Substitutions in a minibinder against a Spirochaetia beta-galactosidase

The target is the beta subunit of a Spirochaetia beta-galactosidase, or possibly one domain of it.

Target sequence: MLLDLLDNLEWYRLLHPKMQTVIDILDRSLPYEDAVGQHRVDNLSYQILTYMTDEQGVMQSAAERQLHVMLEGEELFSLQDDGQPLVVARFTVSSFVLVAKGEVYRHQQVLNTSCAVKKVVFRLPESEL

Starting binder sequence: SKEGFFALVQPDKETGNVSLVALVRDLDTGVEVYELSIYDKNGVLLSRREITFDEFMELVMQF

The predicted pose of the binder on its target:
């Protein structure tokens, strides 16, 4: 799991062939105006999610590498191992979380007070070496 | 006292060890360093050292 400021996303440009497309989409502010659901731009798939945070949140496994960008609100985001949190992070606007394929994470969890969250999740399948 | 931000977490499934890189700021001096910590499967600290930004980016590029 990688967490950094969104302003630093360009440092990771070489991490995936589609990272420049992600940067271009975010620079055009497309996810902020997009409807909830599935989207595709230049063979890059992303999903717009909305939900209310709660005390328990939701545990999920990453079927492929995913880049989460917080658009509105805030949540706790934790990397899980054998049902226990390894790391718990504050995931807020102006940050991203990159989750590796096969990592188990908890999100949608209250950070301070239950709030509405809007986020984008970009799918970034493993690159060939 | 120190303040840290988690930048990179890399669990090793073969050993159960966890590598953690954090950006650590000394609150008295304002100096910021990248700190690599390695924990065992029980959460016991095995090693901790400062690393450079270039070393951090090498770890990230293996992600």
């Amino acid at each position: 799991m990688l967490l950094d400021l969104l302003d630093n996303l360009e440092w990771y440009r070489l991490l995936h062939p589609k990272m420049q497309t992600v940067i271009d989409i975010l620079d055009r502010s497309l996810p902020y105006e997009d409807a909830v659901g599935q989207h595709r731009v230049d063979n890059l798939s992303y999903q717009i999610l909305t939900y209310m945070t709660d005390e328990q949140g939701v545990m999920q496994s990453a079927a492929e590498r995913q880049l989460h960008v917080m658009l509105e609100g805030e949540e706790l985001f934790s990397l899980q191992d054998d049902g226990q949190p390894l790391v718990v992070a504050r995931f807020t606007v102006s940050s991203f979380v990159l989750v590796a394929k096969g990592e188990v994470y908890r999100h949608q969890q209250v950070l301070n007070t239950s709030c509405a969250v809007k986020k984008v999740v970009f799918r970034l399948p493993e690159s060939e070496l | 006292s120190k303040e840290g931000f988690f930048a990179l977490v890399q669990p090793d499934k073969e050993t159960g060890n966890v590598s953690l890189v954090a950006l650590v700021r000394d609150l008295d001096t304002g100096v910021e360093v990248y700190e690599l910590s390695i924990y065992d499967k029980n959460g016991v600290l095995l090693s901790r050292r400062e690393i450079t930004f270039d070393e951090f980016m090498e770890l990230v590029m293996q992600f």

Nothing here was measured experimentally; all structures and binding effects are computational predictions.

Trial 1 makes F53L in the binder's helix and comes out behind the starting design in the prediction. Binder Phe53 rests against target Trp11, whereas the leucine variant cannot be placed reliably on the target. A smaller aliphatic side chain may be a poorer partner for the broad indole ring.

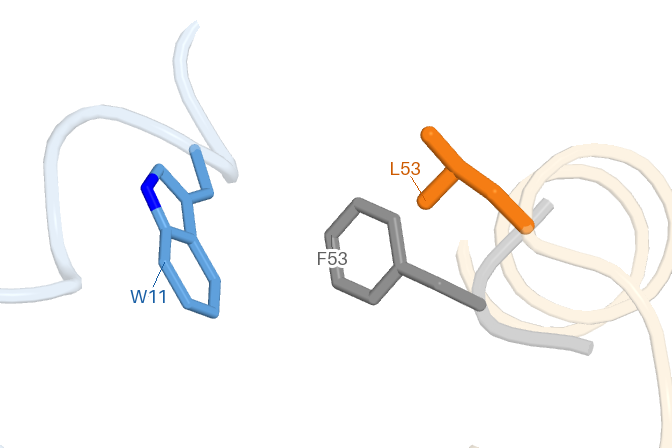
F53L beside target Trp11, with the old side chain in gray, the new one in orange and the target in blue. Only one of the repeated predictions is pictured each time, with dashes for its possible hydrogen bonds; only those that persist from model to model count as bonds in the text.

Trial 2, L8I in the binder's first strand, is disfavored by the calculation. Binder Leu8 lies against target Leu2, and with isoleucine the binding mode becomes uncertain. The two side chains match in size and are both hydrophobic, so branching next to the backbone is the likely difficulty.

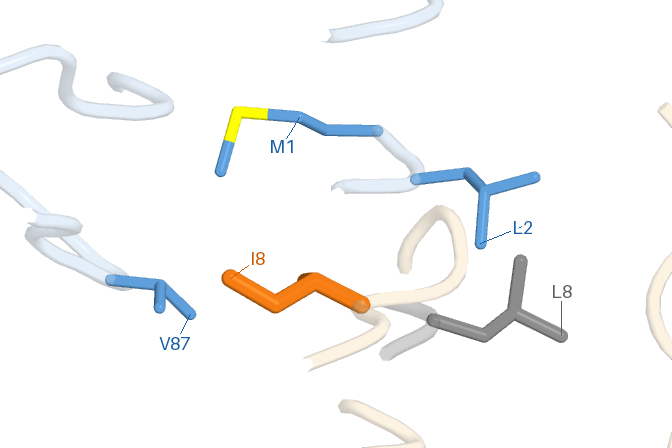
L8I with target Met1, Leu2 and Val87.

Trial 3 combines L8E, V18I, L20E and M61E, and the prediction puts it far behind. Beforehand, binder Leu8 meets target Leu2, second-strand Val18 meets target Leu86, nearby Leu20 grazes target Val87, and helical Met61 covers target Leu14 and Leu15. No dependable complex emerges for the variant. Carboxylates are probably costly against these nonpolar surfaces, though no single substitution can be blamed.

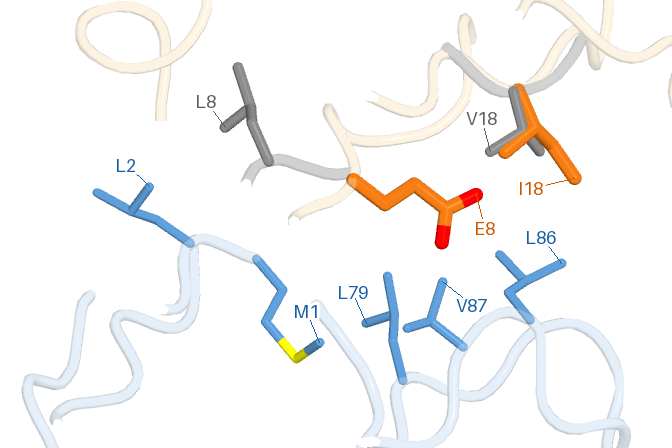
L8E and V18I laid onto the earlier design's pose, near target Met1, Leu2, Leu79, Leu86 and Val87.

Trial 4 introduces L20Y in the second strand and comes out ahead in the prediction, becoming the current lead. Where leucine only brushes target Val87, tyrosine forms a hydrogen bond to the backbone of target Leu86. Its length and hydroxyl appear to reach a polar group that leucine cannot use.

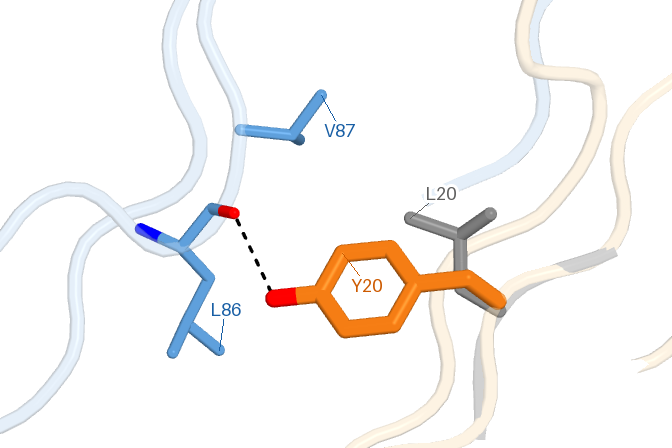
L20Y with target Leu86 and Val87.

Trial 5 places V9E in the first strand, and the calculation strongly disfavors it. Binder Val9 pairs its backbone with target Met1 and sets its side chain against target Leu79 and Val87. The glutamate variant has no trustworthy placement, plausibly because pairing the strands would now bury a charge among hydrophobic residues.

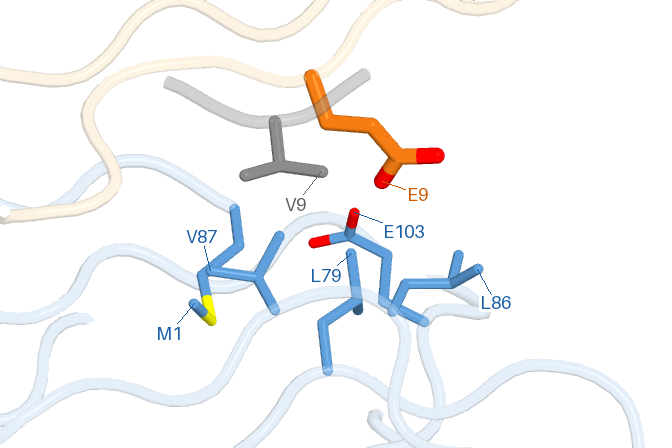
V9E among target Met1, Leu79, Leu86, Val87 and Glu103.

With A22Y in the second strand, trial 6 comes out far ahead in the prediction, and the current lead now carries both L20Y and A22Y. Alanine has no consistent contact with the target, and tyrosine only skims target Val87, but binder Val9 gains nonpolar contact with target Met1 and Leu86. The ring may help seat the sheet; its own contact does not explain so large a gain.

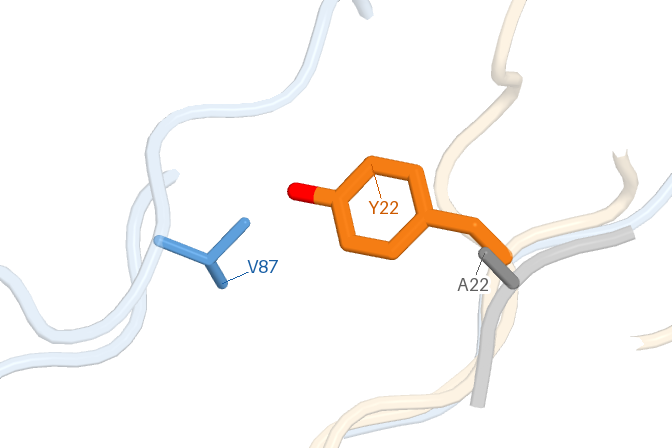
A22Y beside target Val87.

Trial 7, A7G in the first strand, falls far behind in the prediction. The backbone hydrogen bond to target Leu3 survives and binder Phe56 gains contact with target Leu2, but binder Val9 loses its packing against target Met1. These shifts hardly account for the size of the loss. Glycine's flexibility may destabilize the strand that pairs with the target.

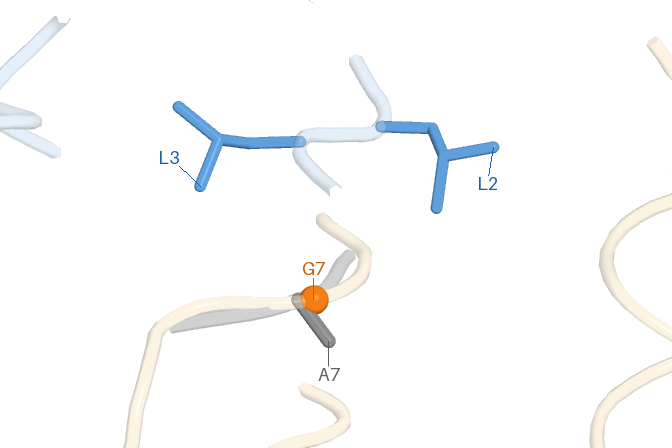
A7G with target Leu2 and Leu3.

Trial 8 tests F6Y in the first strand, which the calculation disfavors. Phenylalanine contacts target Met1, Leu3 and Val87, while tyrosine keeps only Val87. Binder Phe5 picks up target Leu3, and binder Val9 loses packing with target Met1. The added hydroxyl seems to fit poorly in this nonpolar site.

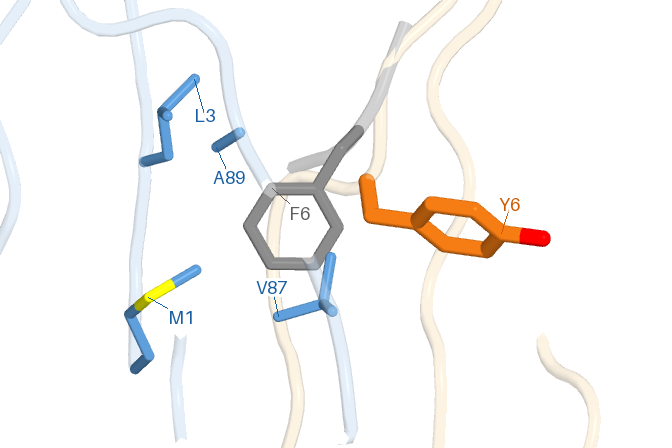
F6Y with target Met1, Leu3, Val87 and Ala89.

Trial 9 brings together F6Y, L8F, V9I and M57A and is strongly disfavored by the calculation. In the current lead, the affected strand residues cover target Met1, Leu2, Leu3, Leu79, Leu86 and Val87, and the binder's helical Met57 meets target Tyr12. The variant's position is too uncertain to assign new contacts. F6Y already loses on its own, but the shares of the other substitutions cannot be separated.

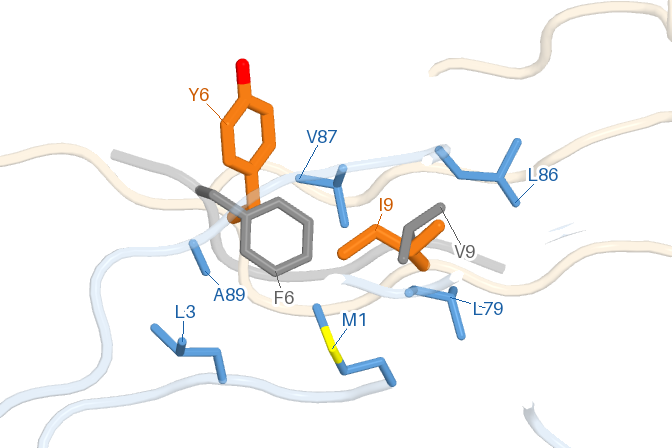
V9I and F6Y with target Met1, Leu3, Leu79, Leu86, Val87 and Ala89.

Trial 10 makes M57E in the helix and comes out far behind in the prediction. Methionine lies against target Tyr12, whereas glutamate gives up that contact and only grazes target Trp11. This aromatic patch probably suits a flexible nonpolar chain better than a charged one.

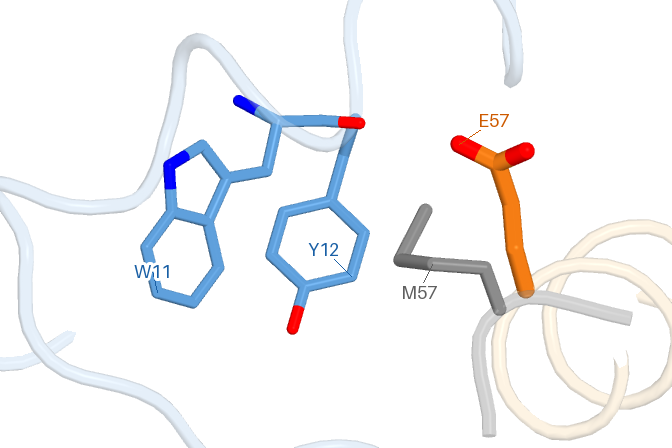
M57E beside target Trp11 and Tyr12.

Trial 11 applies F53L to the current lead, and the calculation disfavors it by a wide margin. Phenylalanine's contact with target Trp11 disappears, and leucine finds no lasting replacement. Together with trial 1, this suggests that the position needs the reach and flat face of a ring.

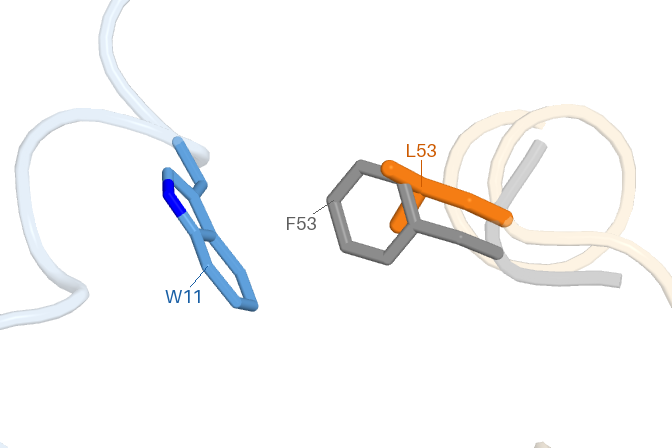
F53L with target Trp11.

In trial 12, Y20V lands far behind in the prediction. Binder Tyr20 both leans on target Leu86 and hydrogen bonds to its backbone, while valine makes no sustained contact. Binder Val9 also loses target Leu86 and binder Val60 loses target Leu2, although binder Phe5 gains target Leu3 and Asp4. Shortening the side chain appears to remove an anchor and let the binder shift.

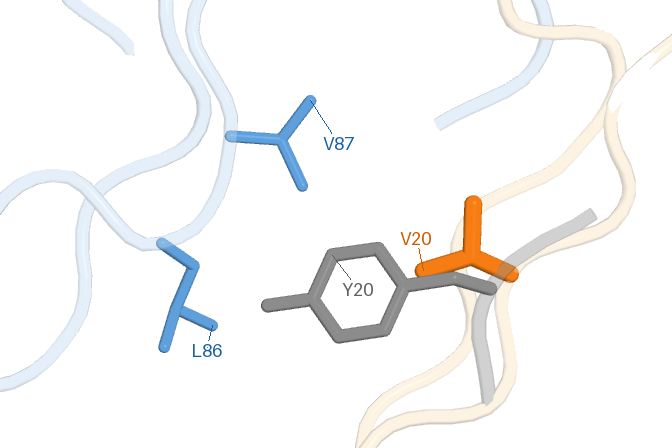
Y20V with target Leu86 and Val87.

Trial 13, F6S, is heavily disfavored by the calculation. Serine trades the ring's contacts with target Met1, Leu3 and Val87 for a hydrogen bond to target Asp4. Packing is also lost between binder Val9 and target Met1 and Leu86, and between binder Phe63 and target Leu2. A small polar contact apparently cannot repay the lost hydrophobic burial.

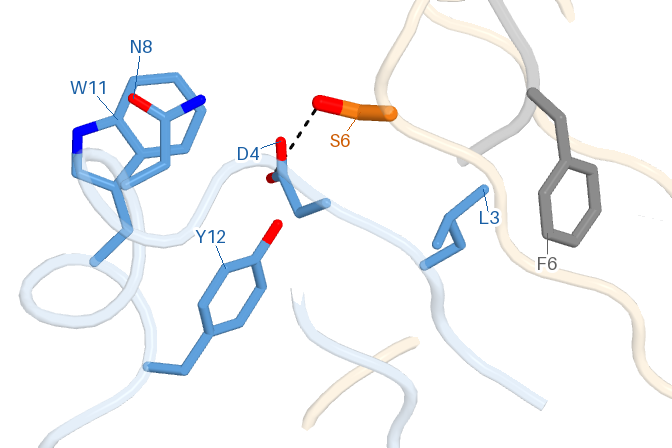
F6S with the old binder laid onto the new pose, near target Leu3, Asp4, Asn8, Trp11 and Tyr12.

Trial 14 combines A7R, L8F, V60W and F63L and is favored by the calculation, so all four enter the current lead. Binder Arg7 keeps the backbone hydrogen bond to target Leu3 and adds packing and a salt bridge with target Asp4. Binder Phe8 retains target Leu2, and helical Trp60 retains target Leu2, Tyr12 and Leu15, each with a larger side chain. At the binder's end, Leu63 keeps target Leu98 and Ala100, gives up target Met1 and Leu2, and hydrogen bonds through its backbone to target Arg65.

Elsewhere, binder Phe56 gains target Leu2, while binder Val9, Met57 and Met61 lose packing with target Met1, Tyr12 and Leu15, respectively. The charge pair and larger rings may outweigh those losses, but the gain belongs to the set.

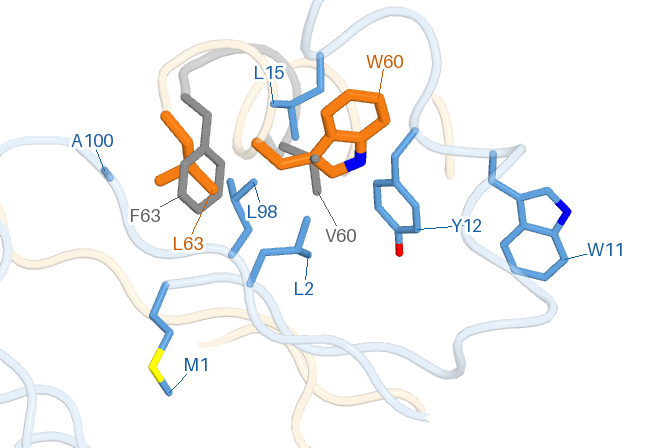
F63L and V60W with target Met1, Leu2, Trp11, Tyr12, Leu15, Leu98 and Ala100.

Trial 15 makes F6Y in this background and comes out far behind in the prediction. Phenylalanine touches target Met1, Leu3, Val87 and Ala89, and tyrosine again holds only Val87. New contact between binder Phe56 and target Tyr12 does not compensate, which supports the inference that the site accommodates a hydroxyl poorly.

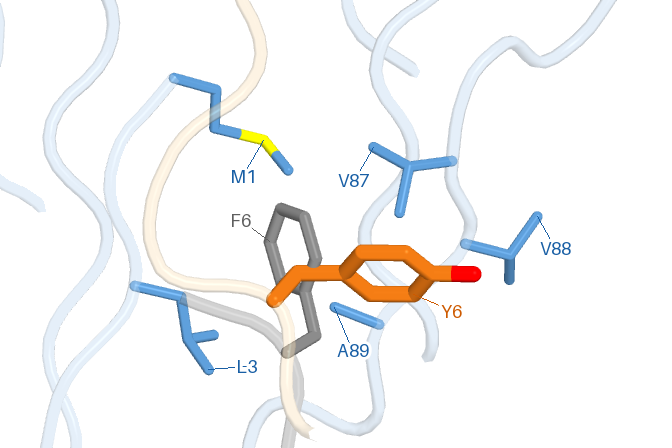
F6Y with target Met1, Leu3, Val87, Val88 and Ala89.

Trial 16 introduces F8V, and the prediction places it behind the current lead. The ring's contact with target Leu2 dwindles to a light touch on target Met1 and Leu2. Binder Val9 regains packing with target Met1 and binder Met57 meets target Trp11 and Tyr12, but binder Phe56, Met61 and Leu63 lose target Leu2, Leu14 and Leu98, respectively. As with isoleucine, a beta-branched side chain seems poorly shaped to reach target Leu2.

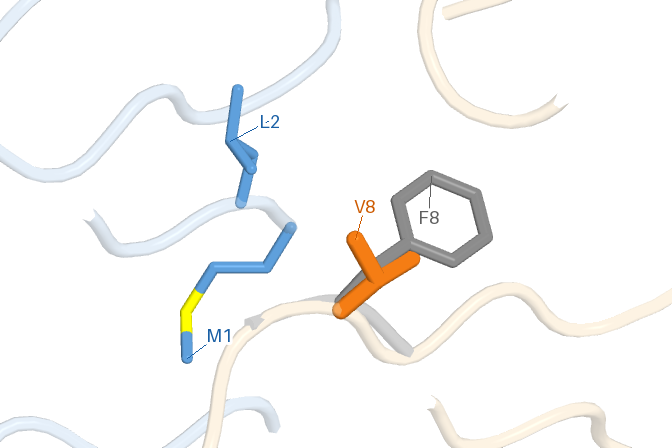
F8V beside target Met1 and Leu2.

Trial 17 joins V9A, Y20R, Y34F and F56A, a set the calculation strongly disfavors. Binder Ala9 keeps its backbone bond to target Met1 and its contact with target Val87, but loses target Leu79 and Leu86. Binder Arg20 preserves the hydrogen bond to target Leu86 without tyrosine's packing. In the third strand, Y34F removes a faint contact with target Trp11, and in the helix F56A removes contact with target Leu2. Binder Met61 and Leu63 gain target Leu15 and Leu2, respectively. Thinner hydrophobic packing is a plausible cause, though no substitution is isolated.

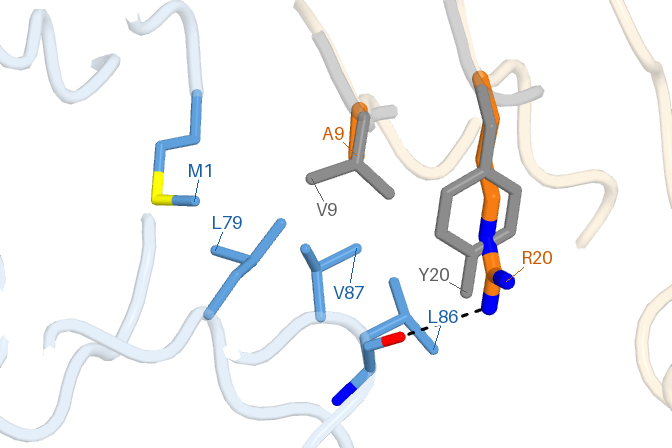
V9A and Y20R with target Met1, Leu79, Leu86 and Val87.

The best design overall is that of trial 14, carrying A7R, L8F, L20Y, A22Y, V60W and F63L. It comes out far ahead of the start in the prediction, with a confidently modelled interface.

Final binder sequence: SKEGFFRFVQPDKETGNVSYVYLVRDLDTGVEVYELSIYDKNGVLLSRREITFDEFMELWMQL

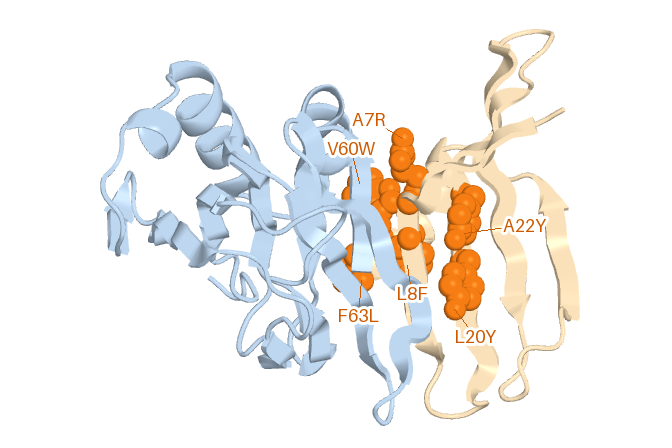
The whole final complex, with the target in pale blue, the binder in pale orange and side chains that differ from the start as orange spheres.

Against this target, the predictions favor a first strand that pairs with target Met1 and Leu3 and surrounds those backbone bonds with nonpolar side chains. On the binder, that means phenylalanine at 6, leucine or phenylalanine at 8, and valine at 9. Binder Arg7 offers a salt bridge to target Asp4, though its benefit is untested alone. In the second strand, Tyr20 and Tyr22 are each favored individually, the former engaging target Leu86 alongside binder Pro11 and Val18, the latter perhaps acting indirectly.

In the binder's helix, the predictions favor Phe53 against target Trp11 and methionine over glutamate at 57. Binder Phe56, Trp60 and Met61 together cover target Leu2, Tyr12, Leu14 and Leu15, and the terminal Leu63 reaches target Leu98 and Ala100. The calculations argue against glutamate facing these hydrophobic patches and, on the binder, against tyrosine or serine at 6, glycine at 7, beta-branched residues at 8, and smaller aliphatic replacements for the rings at 20 and 53.